# Editing a minibinder against a Xenorhabdus protein

The target was a phenylalanine--tRNA ligase beta subunit-related protein from Xenorhabdus sp. Reich, and the starting design was an 86-residue minibinder. All structures and effects described here came from computer prediction, and real binding may differ.

Target sequence: MKLLISDDVFSIFPEMEIHGVIFHDIDLNSVPNVSFDDITAIDNEKIENELIIWKDVYKRFPRDKKAKVSIDYLFKAIRNGKLKKISSLVDIYNYASLISYSPFGGECLHSMKDGELALTIANGEEIFQPLFSNDYEKPLSGEIIWRFGHNDVVCRSMNFKESDKFKITDSTNSVIFLSEKPFQNMQGEPESGINFLLSSLSNVSKSYLSFNLNSNNSYLYF

Starting binder: MEKEIDIEELEKIPEVEKEVENLIENIKNSGFDEISVFFKVDPSQAPLFKKFRHRPIIQKDGGVYLLRITLTPNNHLRIQVERLKD

Structure prediction before any mutation:
Amino acid sequence: MKLLISDDVFSIFPEMEIHGVIFHDIDLNSVPNVSFDDITAIDNEKIENELIIWKDVYKRFPRDKKAKVSIDYLFKAIRNGKLKKISSLVDIYNYASLISYSPFGGECLHSMKDGELALTIANGEEIFQPLFSNDYEKPLSGEIIWRFGHNDVVCRSMNFKESDKFKITDSTNSVIFLSEKPFQNMQGEPESGINFLLSSLSNVSKSYLSFNLNSNNSYLYF
Amino acid sequence: MEKEIDIEELEKIPEVEKEVENLIENIKNSGFDEISVFFKVDPSQAPLFKKFRHRPIIQKDGGVYLLRITLTPNNHLRIQVERLKD
Repeated sequence: MKLLISDDVFSIFPEMEIHGVIFHDIDLNSVPNVSFDDITAIDNEKIENELIIWKDVYKRFPRDKKAKVSIDYLFKAIRNGKLKKISSLVDIYNYASLISYSPFGGECLHSMKDGELALTIANGEEIFQPLFSNDYEKPLSGEIIWRFGHNDVVCRSMNFKESDKFKITDSTNSVIFLSEKPFQNMQGEPESGINFLLSSLSNVSKSYLSFNLNSNNSYLYF
Repeated sequence: MEKEIDIEELEKIPEVEKEVENLIENIKNSGFDEISVFFKVDPSQAPLFKKFRHRPIIQKDGGVYLLRITLTPNNHLRIQVERLKD
């Protein structure tokens, strides 16, 4: 497996960082349950300022008209008491997003065999199946996407729209968690989210590896 | 709290030997100066790892690498490879 940020992405975001952690062979029966009720204080000014910066990020590439950073939804949902539990691993990375003010996503590694997971610029011919859909669509040419191999979209518009093909399921025990930090002046602190993921899952996993990709270290074999 | 492991004892744990080779290849092919992976070990195997010393230097394919294998307090084997020179 290879993880990378393509060179074209750095042409748009020279300061791009990808923070992440890979867990293998998680004991699913021992995964902790998180509670969103434990998040008792949200810095509303911090998230409002962060979302303004994220709007500027999304203006820099072609995208779905409705594209927003994933944390826009999470912070709205938790404020309104409407943030639903989905699954242990998904709830854990959503919790990481909320405490770090940074977008975290997760992908099932069982669906990714001997291939390349890249943050890259779409050519517009790639194939994407939205979550809970039997329909297929294409990204826009020039859109920043997560892609597996040459053709399979993992996530459209950076962290906005997840694929059904690579989603975490109830049987997923090997995962990669990823957080994008396009600008160094962002207030989001992805490392605090990574530390939470490590504290939650390291003792119930056979192995793990954390990393930070940037323009000097743009790829990792795992 | 972490204890270093003799490389000769590493050869008795085939999955660890393979992971060390993968980490060297990753450093060679990337811009990382250092990379670590953590493996959970069975508590019954922990005594095998307690009395080892650091094996500091590997020369491979013209590169020079520092290898550190340590047992963490929570029974993980930390496998660390660091590039010393090109």

The binder lay against the target's C-terminal end. (Residues named here with numbers above 200 are the target's; all others are the binder's.) Its first strand paired with a target strand, Phe38 and Lys40 making backbone hydrogen bonds with Tyr208 and Lys206. Its second helix crossed Tyr219 and Tyr221, while Phe32, Asn74 and His76 reached the neighbouring target loops. Each mutant was made from, and compared with, the best design so far, called the incumbent.

(1) The first edit was asparagine 22 to isoleucine, in the second helix, where the asparagine had no steady target contact. The mutant was predicted to bind more tightly than the starting design and became the incumbent. Ile22 rested against Tyr221, although Asn29 lost its backbone hydrogen bond to Tyr219. A nonpolar side chain probably covered the aromatic ring better than an amide could.

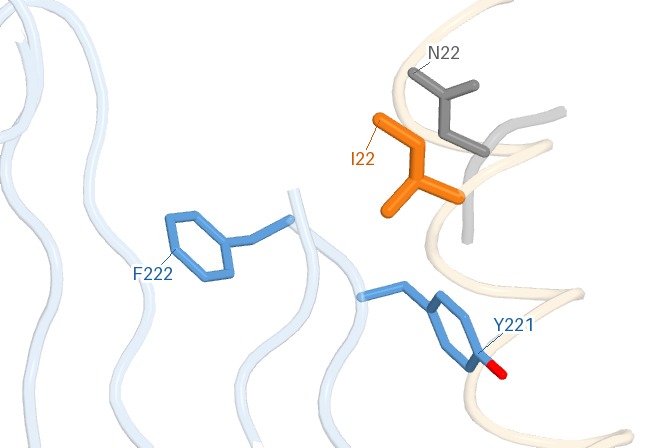
Asparagine 22 to isoleucine near Tyr221 and Phe222, with the old side chain gray, the new one orange and target residues blue. Each close-up shows one of several predicted models, with close polar atoms joined by dashes; the text goes by what most predictions agree on, which may be fewer bonds.

(2) Glutamate 25, which lay against Tyr221 one helical turn along, was changed to arginine. The computed verdict was beneficial, and the edit was kept. Arg25 retained that contact, and Ile35 now met Leu209. A positive guanidinium group may suit an aromatic ring better than a carboxylate does.

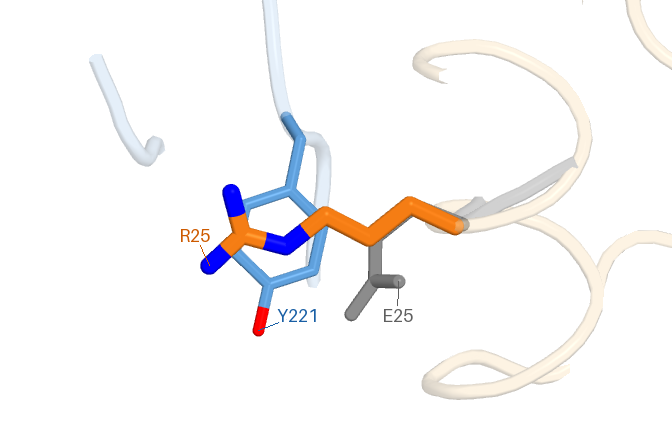
Glutamate 25 to arginine beside Tyr221.

(3) This mutant combined glutamate 19 to isoleucine, asparagine 29 to glutamate, phenylalanine 38 to tyrosine and asparagine 74 to threonine. Glu19 had no steady contact, Asn29 touched Tyr221, Phe38 paired with Tyr208, and Asn74 hydrogen-bonded to Asn203. The predicted outcome for target engagement was an improvement, and all four edits were carried forward. Glu29 hydrogen-bonded to Tyr221 and, through its backbone, to Tyr219. Tyr38 preserved the pairing, Thr74 touched Asn203 without a hydrogen bond, and Ile19 made no steady contact. The bonds at position 29 may have helped, but no edit was tested alone.

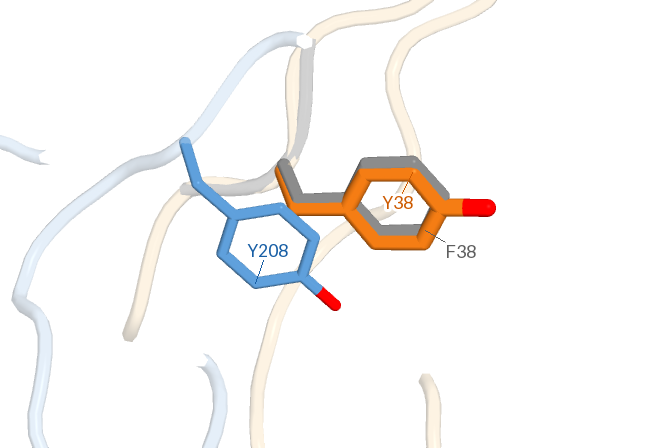
Phenylalanine 38 to tyrosine beside Tyr208.

(4) Phenylalanine 39, a strand residue resting on Lys206, was changed to histidine. The mutant was expected to bind about as tightly as the incumbent, which stayed. His39 only grazed Lys206 and Ser207, and Lys40 lost a backbone bond to Lys206. Close contact from this ring seemed dispensable.

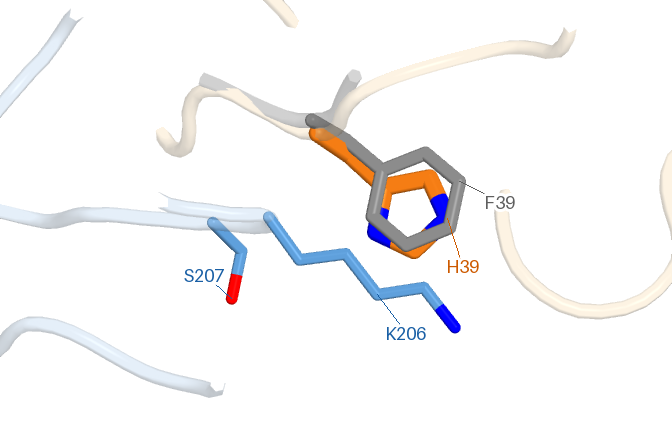
Phenylalanine 39 to histidine near Lys206 and Ser207.

(5) The edits were arginine 25 to glutamate, phenylalanine 39 to tyrosine, lysine 40 to glutamate and threonine 74 to isoleucine. The old residues touched Tyr221, Lys206, Lys206 and Asn203 respectively, and Lys40 also bonded to the Asn203 backbone. The modelled verdict was strongly detrimental, and the mutant was dropped. Most contacts survived, but Glu40 lacked the bond to Asn203, and Glu29 lost its bond to Tyr221. Either charge reversal could have contributed; this mutant could not separate the four edits.

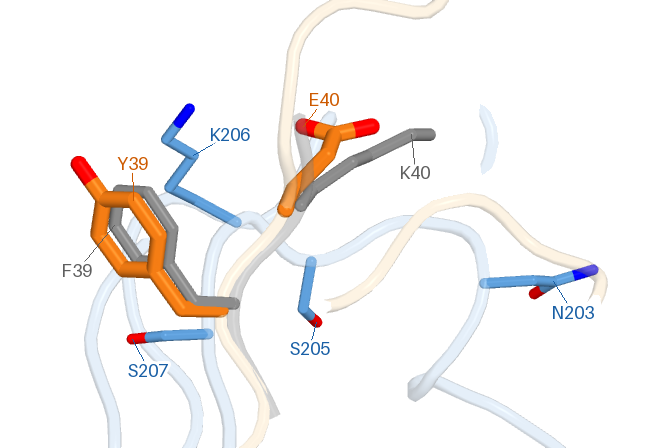
Lysine 40 to glutamate and phenylalanine 39 to tyrosine, with Asn203, Ser205, Lys206 and Ser207.

(6) Glycine 31 to methionine, phenylalanine 32 to isoleucine, isoleucine 35 to valine and lysine 40 to glutamate were made together. Gly31 had brushed Asn216 and Asn217, while Phe32 lay against Leu213, Asn217 and Leu220. Ile35 lightly touched Leu209 and Leu220, and Lys40 engaged Asn203 and Lys206. The predicted result was a large loss of engagement, so the incumbent stood. Ile32 kept only Asn217, Met31 and Val35 had no steady contacts, and Glu40 again missed Asn203. Reduced cover of the leucines was one plausible cause. Another was that a carboxylate cannot donate a hydrogen bond to a backbone carbonyl.

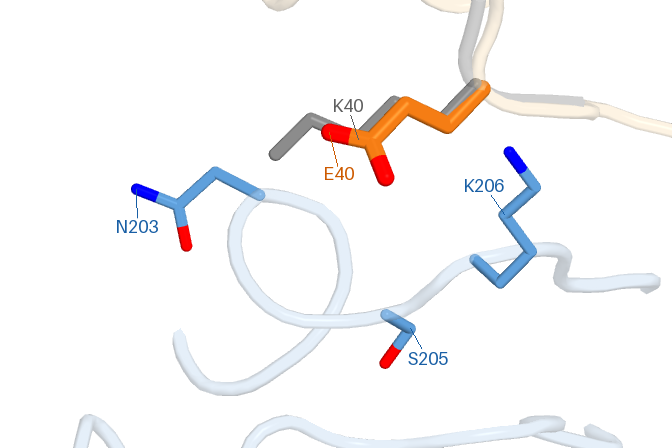
Lysine 40 to glutamate near Asn203, Ser205 and Lys206.

(7) Arginine 25, lying against Tyr221, was changed to glutamate alone. The mutant was predicted to bind far less tightly than the incumbent and was discarded. Glu25 still touched the ring, but the Glu29 bond to Tyr221, the Phe32 contact with Leu213 and a Lys40 backbone bond to Lys206 disappeared. As in mutant 2, arginine seemed the better partner for the ring, and here Glu25 may also have repelled nearby Glu29. This edit could by itself have accounted for mutant 5.

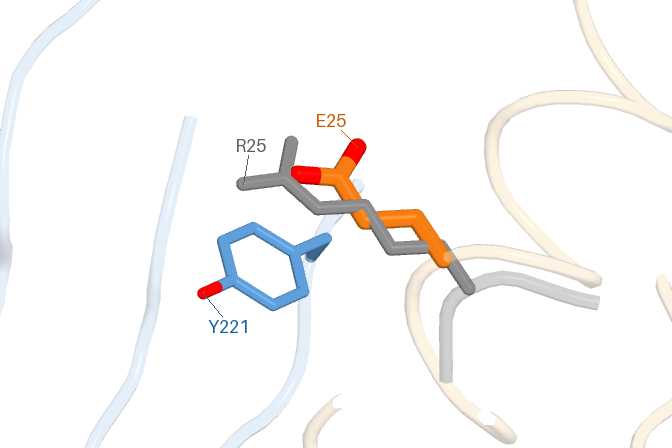
Arginine 25 to glutamate beside Tyr221.

(8) Glutamate 4, a loop residue without steady target contact, was changed to valine. The edit was judged inconsequential for predicted binding and was not kept. Val4 likewise stayed clear of the target, which probably explained the result. Lys40 lost a backbone bond to Lys206 at no evident cost.

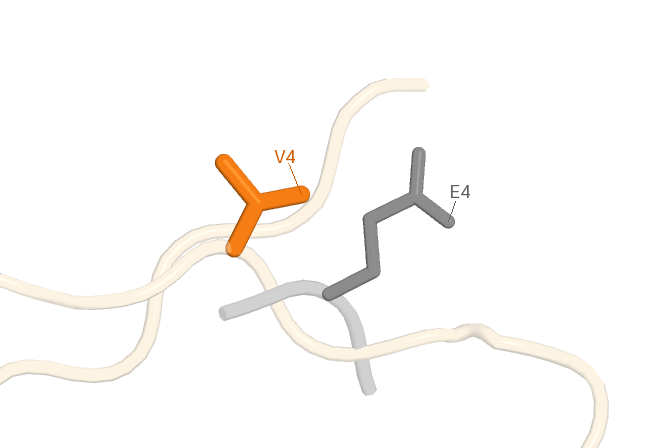
Glutamate 4 to valine, with no target residue close enough to draw.

(9) This mutant carried lysine 40 to arginine, lysine 51 to glycine and arginine 68 to lysine. Only Lys40 had steady target contacts, with Asn203 and Lys206. Computed engagement improved, and the mutant became the incumbent. Arg40 kept those contacts and added a hydrogen bond to the Ser205 backbone, while Glu29 lost its backbone bond to Tyr219. Gly51 and Lys68 made no steady contact. Arginine's extra hydrogen-bond donors offered a likely explanation, though the edit was not isolated.

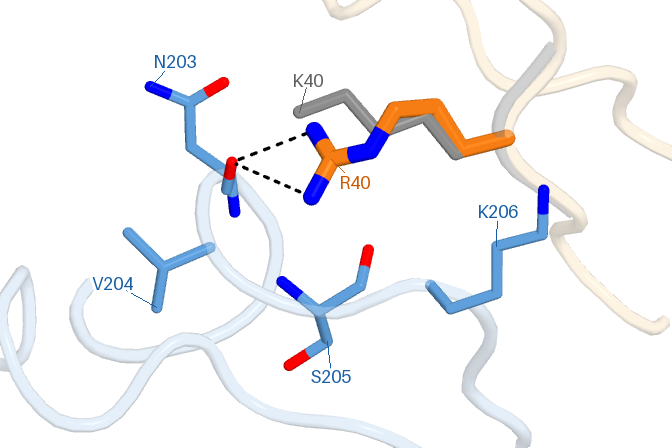
Lysine 40 to arginine beside Asn203, Val204, Ser205 and Lys206.

(10) The edits were glutamate 29 to lysine, glycine 31 to alanine, serine 36 to leucine and tyrosine 38 to tryptophan. Glu29 had bonded to Tyr221 and Tyr38 had paired with Tyr208. Gly31 lightly touched Asn216 and Asn217, as Ser36 did Leu209. The mutant was expected to bind far more weakly than the incumbent and was dropped. It could not be placed reliably on the target, so its contacts gave no explanation. Like charges at 25 and 29, or crowding along the strand, remained conjectures.

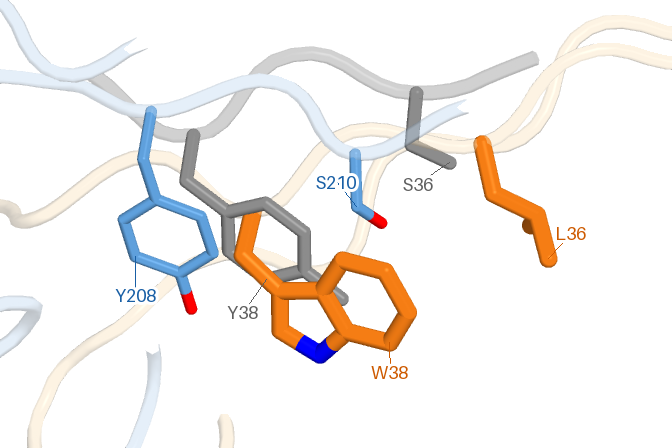
Tyrosine 38 to tryptophan and serine 36 to leucine, with Tyr208 and Ser210.

(11) Asparagine 26 was changed to valine. This helix residue had lain against Leu220 and Tyr221 and hydrogen-bonded to the Tyr221 backbone. The predicted effect was severely detrimental, and Asn26 was retained. No dependable binding arrangement emerged. Valine's side chain cannot hydrogen-bond and is poorly suited to helices, so the edit probably removed an anchor.

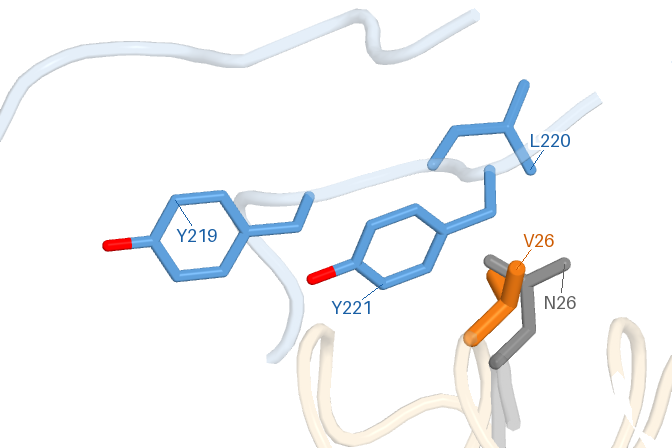
Asparagine 26 to valine, laid onto the earlier design's pose, with Tyr219, Leu220 and Tyr221.

(12) Isoleucine 22 to histidine, arginine 25 to leucine, glycine 31 to serine and valine 37 to methionine were combined. Ile22 had covered Tyr221 and Phe222, Arg25 lay on Tyr221, Gly31 skimmed Asn216 and Asn217, and Val37 met Leu209. The modelled outcome was a loss, and the incumbent stayed. Leu25 and Met37 kept their partners, Ser31 bonded to Asn216 and Asn217, and Ser30 and Phe32 also bonded to Asn217. However, His22 merely grazed Phe222, Glu29 lost its bond to Tyr221, and Ser30 left Tyr219. The new loop bonds apparently did not repay the poorer fit around the aromatic residues, though no single edit could be blamed.

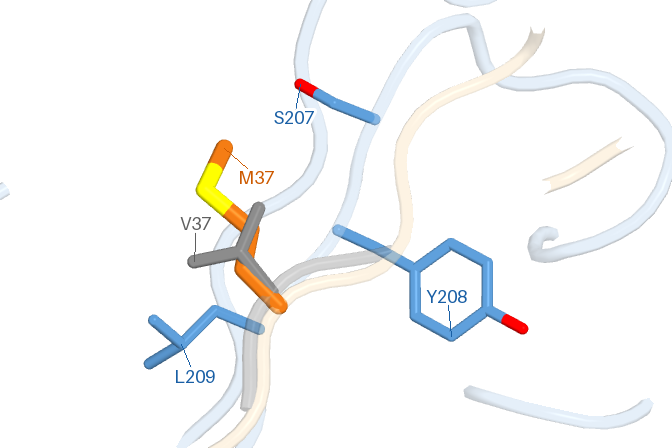
Valine 37 to methionine near Ser207, Tyr208 and Leu209.

(13) The edits were valine 37 to alanine, phenylalanine 39 to leucine and lysine 50 to leucine. Val37 had touched Leu209 and Phe39 had touched Lys206, whereas Lys50 had no steady contact. The mutant was predicted to bind less tightly than the incumbent and was set aside. Both strand positions kept their partners, and Leu50 made no steady contact. Arg40 lost a backbone bond to Lys206, but Glu15 gained a salt bridge to Lys206 and Glu29 regained its bond to Tyr219. These contacts did not clearly explain the decline.

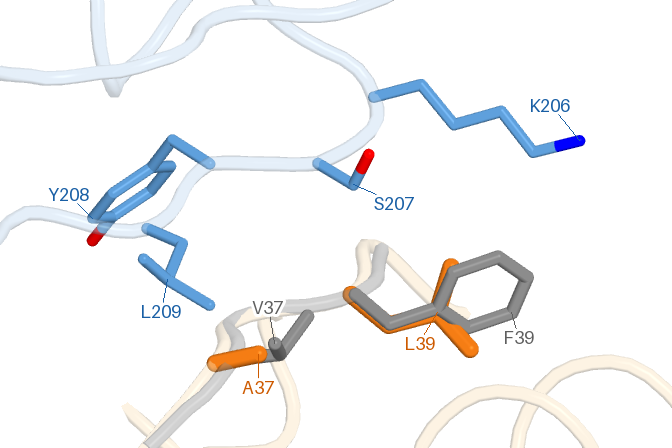
Valine 37 to alanine and phenylalanine 39 to leucine, along Lys206, Ser207, Tyr208 and Leu209.

(14) Tyrosine 38, which paired with and lay against Tyr208, was changed to aspartate. The computed verdict was strongly detrimental, and Tyr38 stayed. Asp38 kept the pairing and contact and added a hydrogen bond to Tyr208, while Glu29 regained its bond to Tyr219. The extra bonds probably could not offset replacing a broad ring with a small charged residue that favors strands poorly.

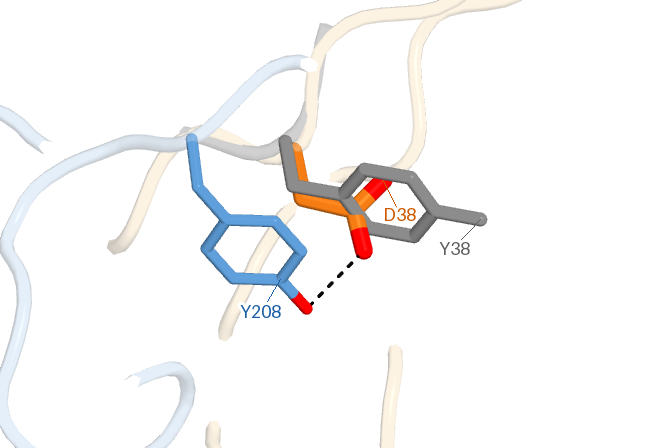
Tyrosine 38 to aspartate beside Tyr208.

(15) Valine 37, in contact with Leu209, was changed to alanine alone. Predicted engagement was essentially unchanged, and the incumbent remained. Ala37 still reached Leu209, so a methyl group seemed sufficient. The decline in mutant 13 therefore probably involved its other edits, alone or in combination.

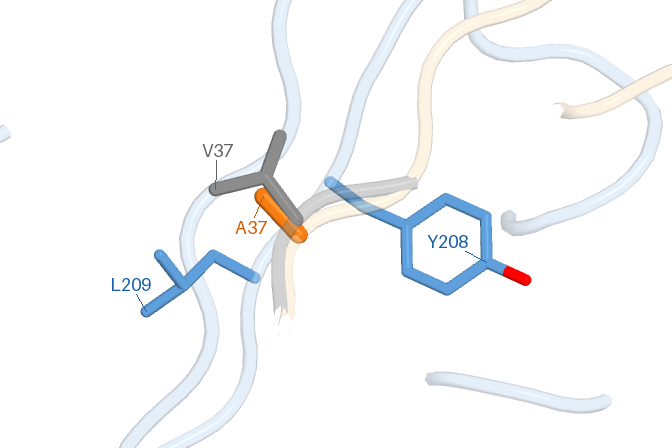
Valine 37 to alanine near Tyr208 and Leu209.

The best design overall was mutant 9, which carried the edits of mutants 1, 2 and 3 along with its own. It had a confidently modelled interface and was predicted to bind far better than the starting design.

Final binder: MEKEIDIEELEKIPEVEKIVEILIRNIKESGFDEISVYFRVDPSQAPLFKGFRHRPIIQKDGGVYLLKITLTPTNHLRIQVERLKD

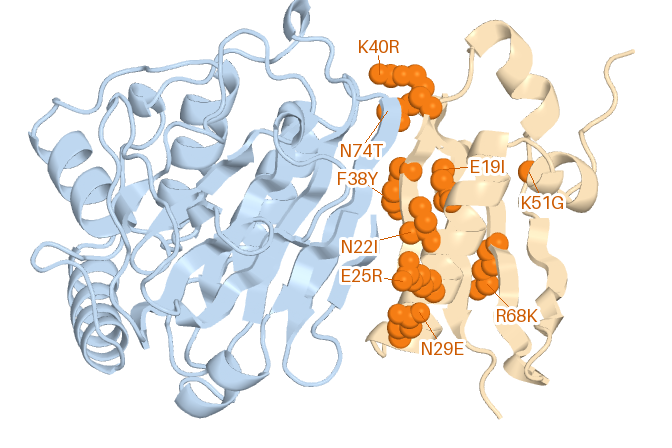
The final complex, with the target pale blue, the binder pale orange and side chains that differ from the start as orange spheres.

Against this target, the predictions favored a helix that surrounded Tyr221, with nonpolar Ile22 also reaching Phe222, arginine at 25, and Asn26 bonding to the backbone. They also favored a strand paired with Lys206 and Tyr208, bearing an aromatic residue, phenylalanine or tyrosine, at 38. Glu29 bonding to Tyr221, Phe32 against Leu220, and a long positive donor at 40 facing the Asn203 and Ser205 backbone had support only from combined edits. Alanine at 37 and histidine at 39 were tolerated. The clearest substitutions to avoid were glutamate at 25, valine at 26 and aspartate at 38, with glutamate at 40 also suspect. Added hydrogen bonds did not rescue predicted binding when nonpolar cover of the target's aromatic rings was reduced.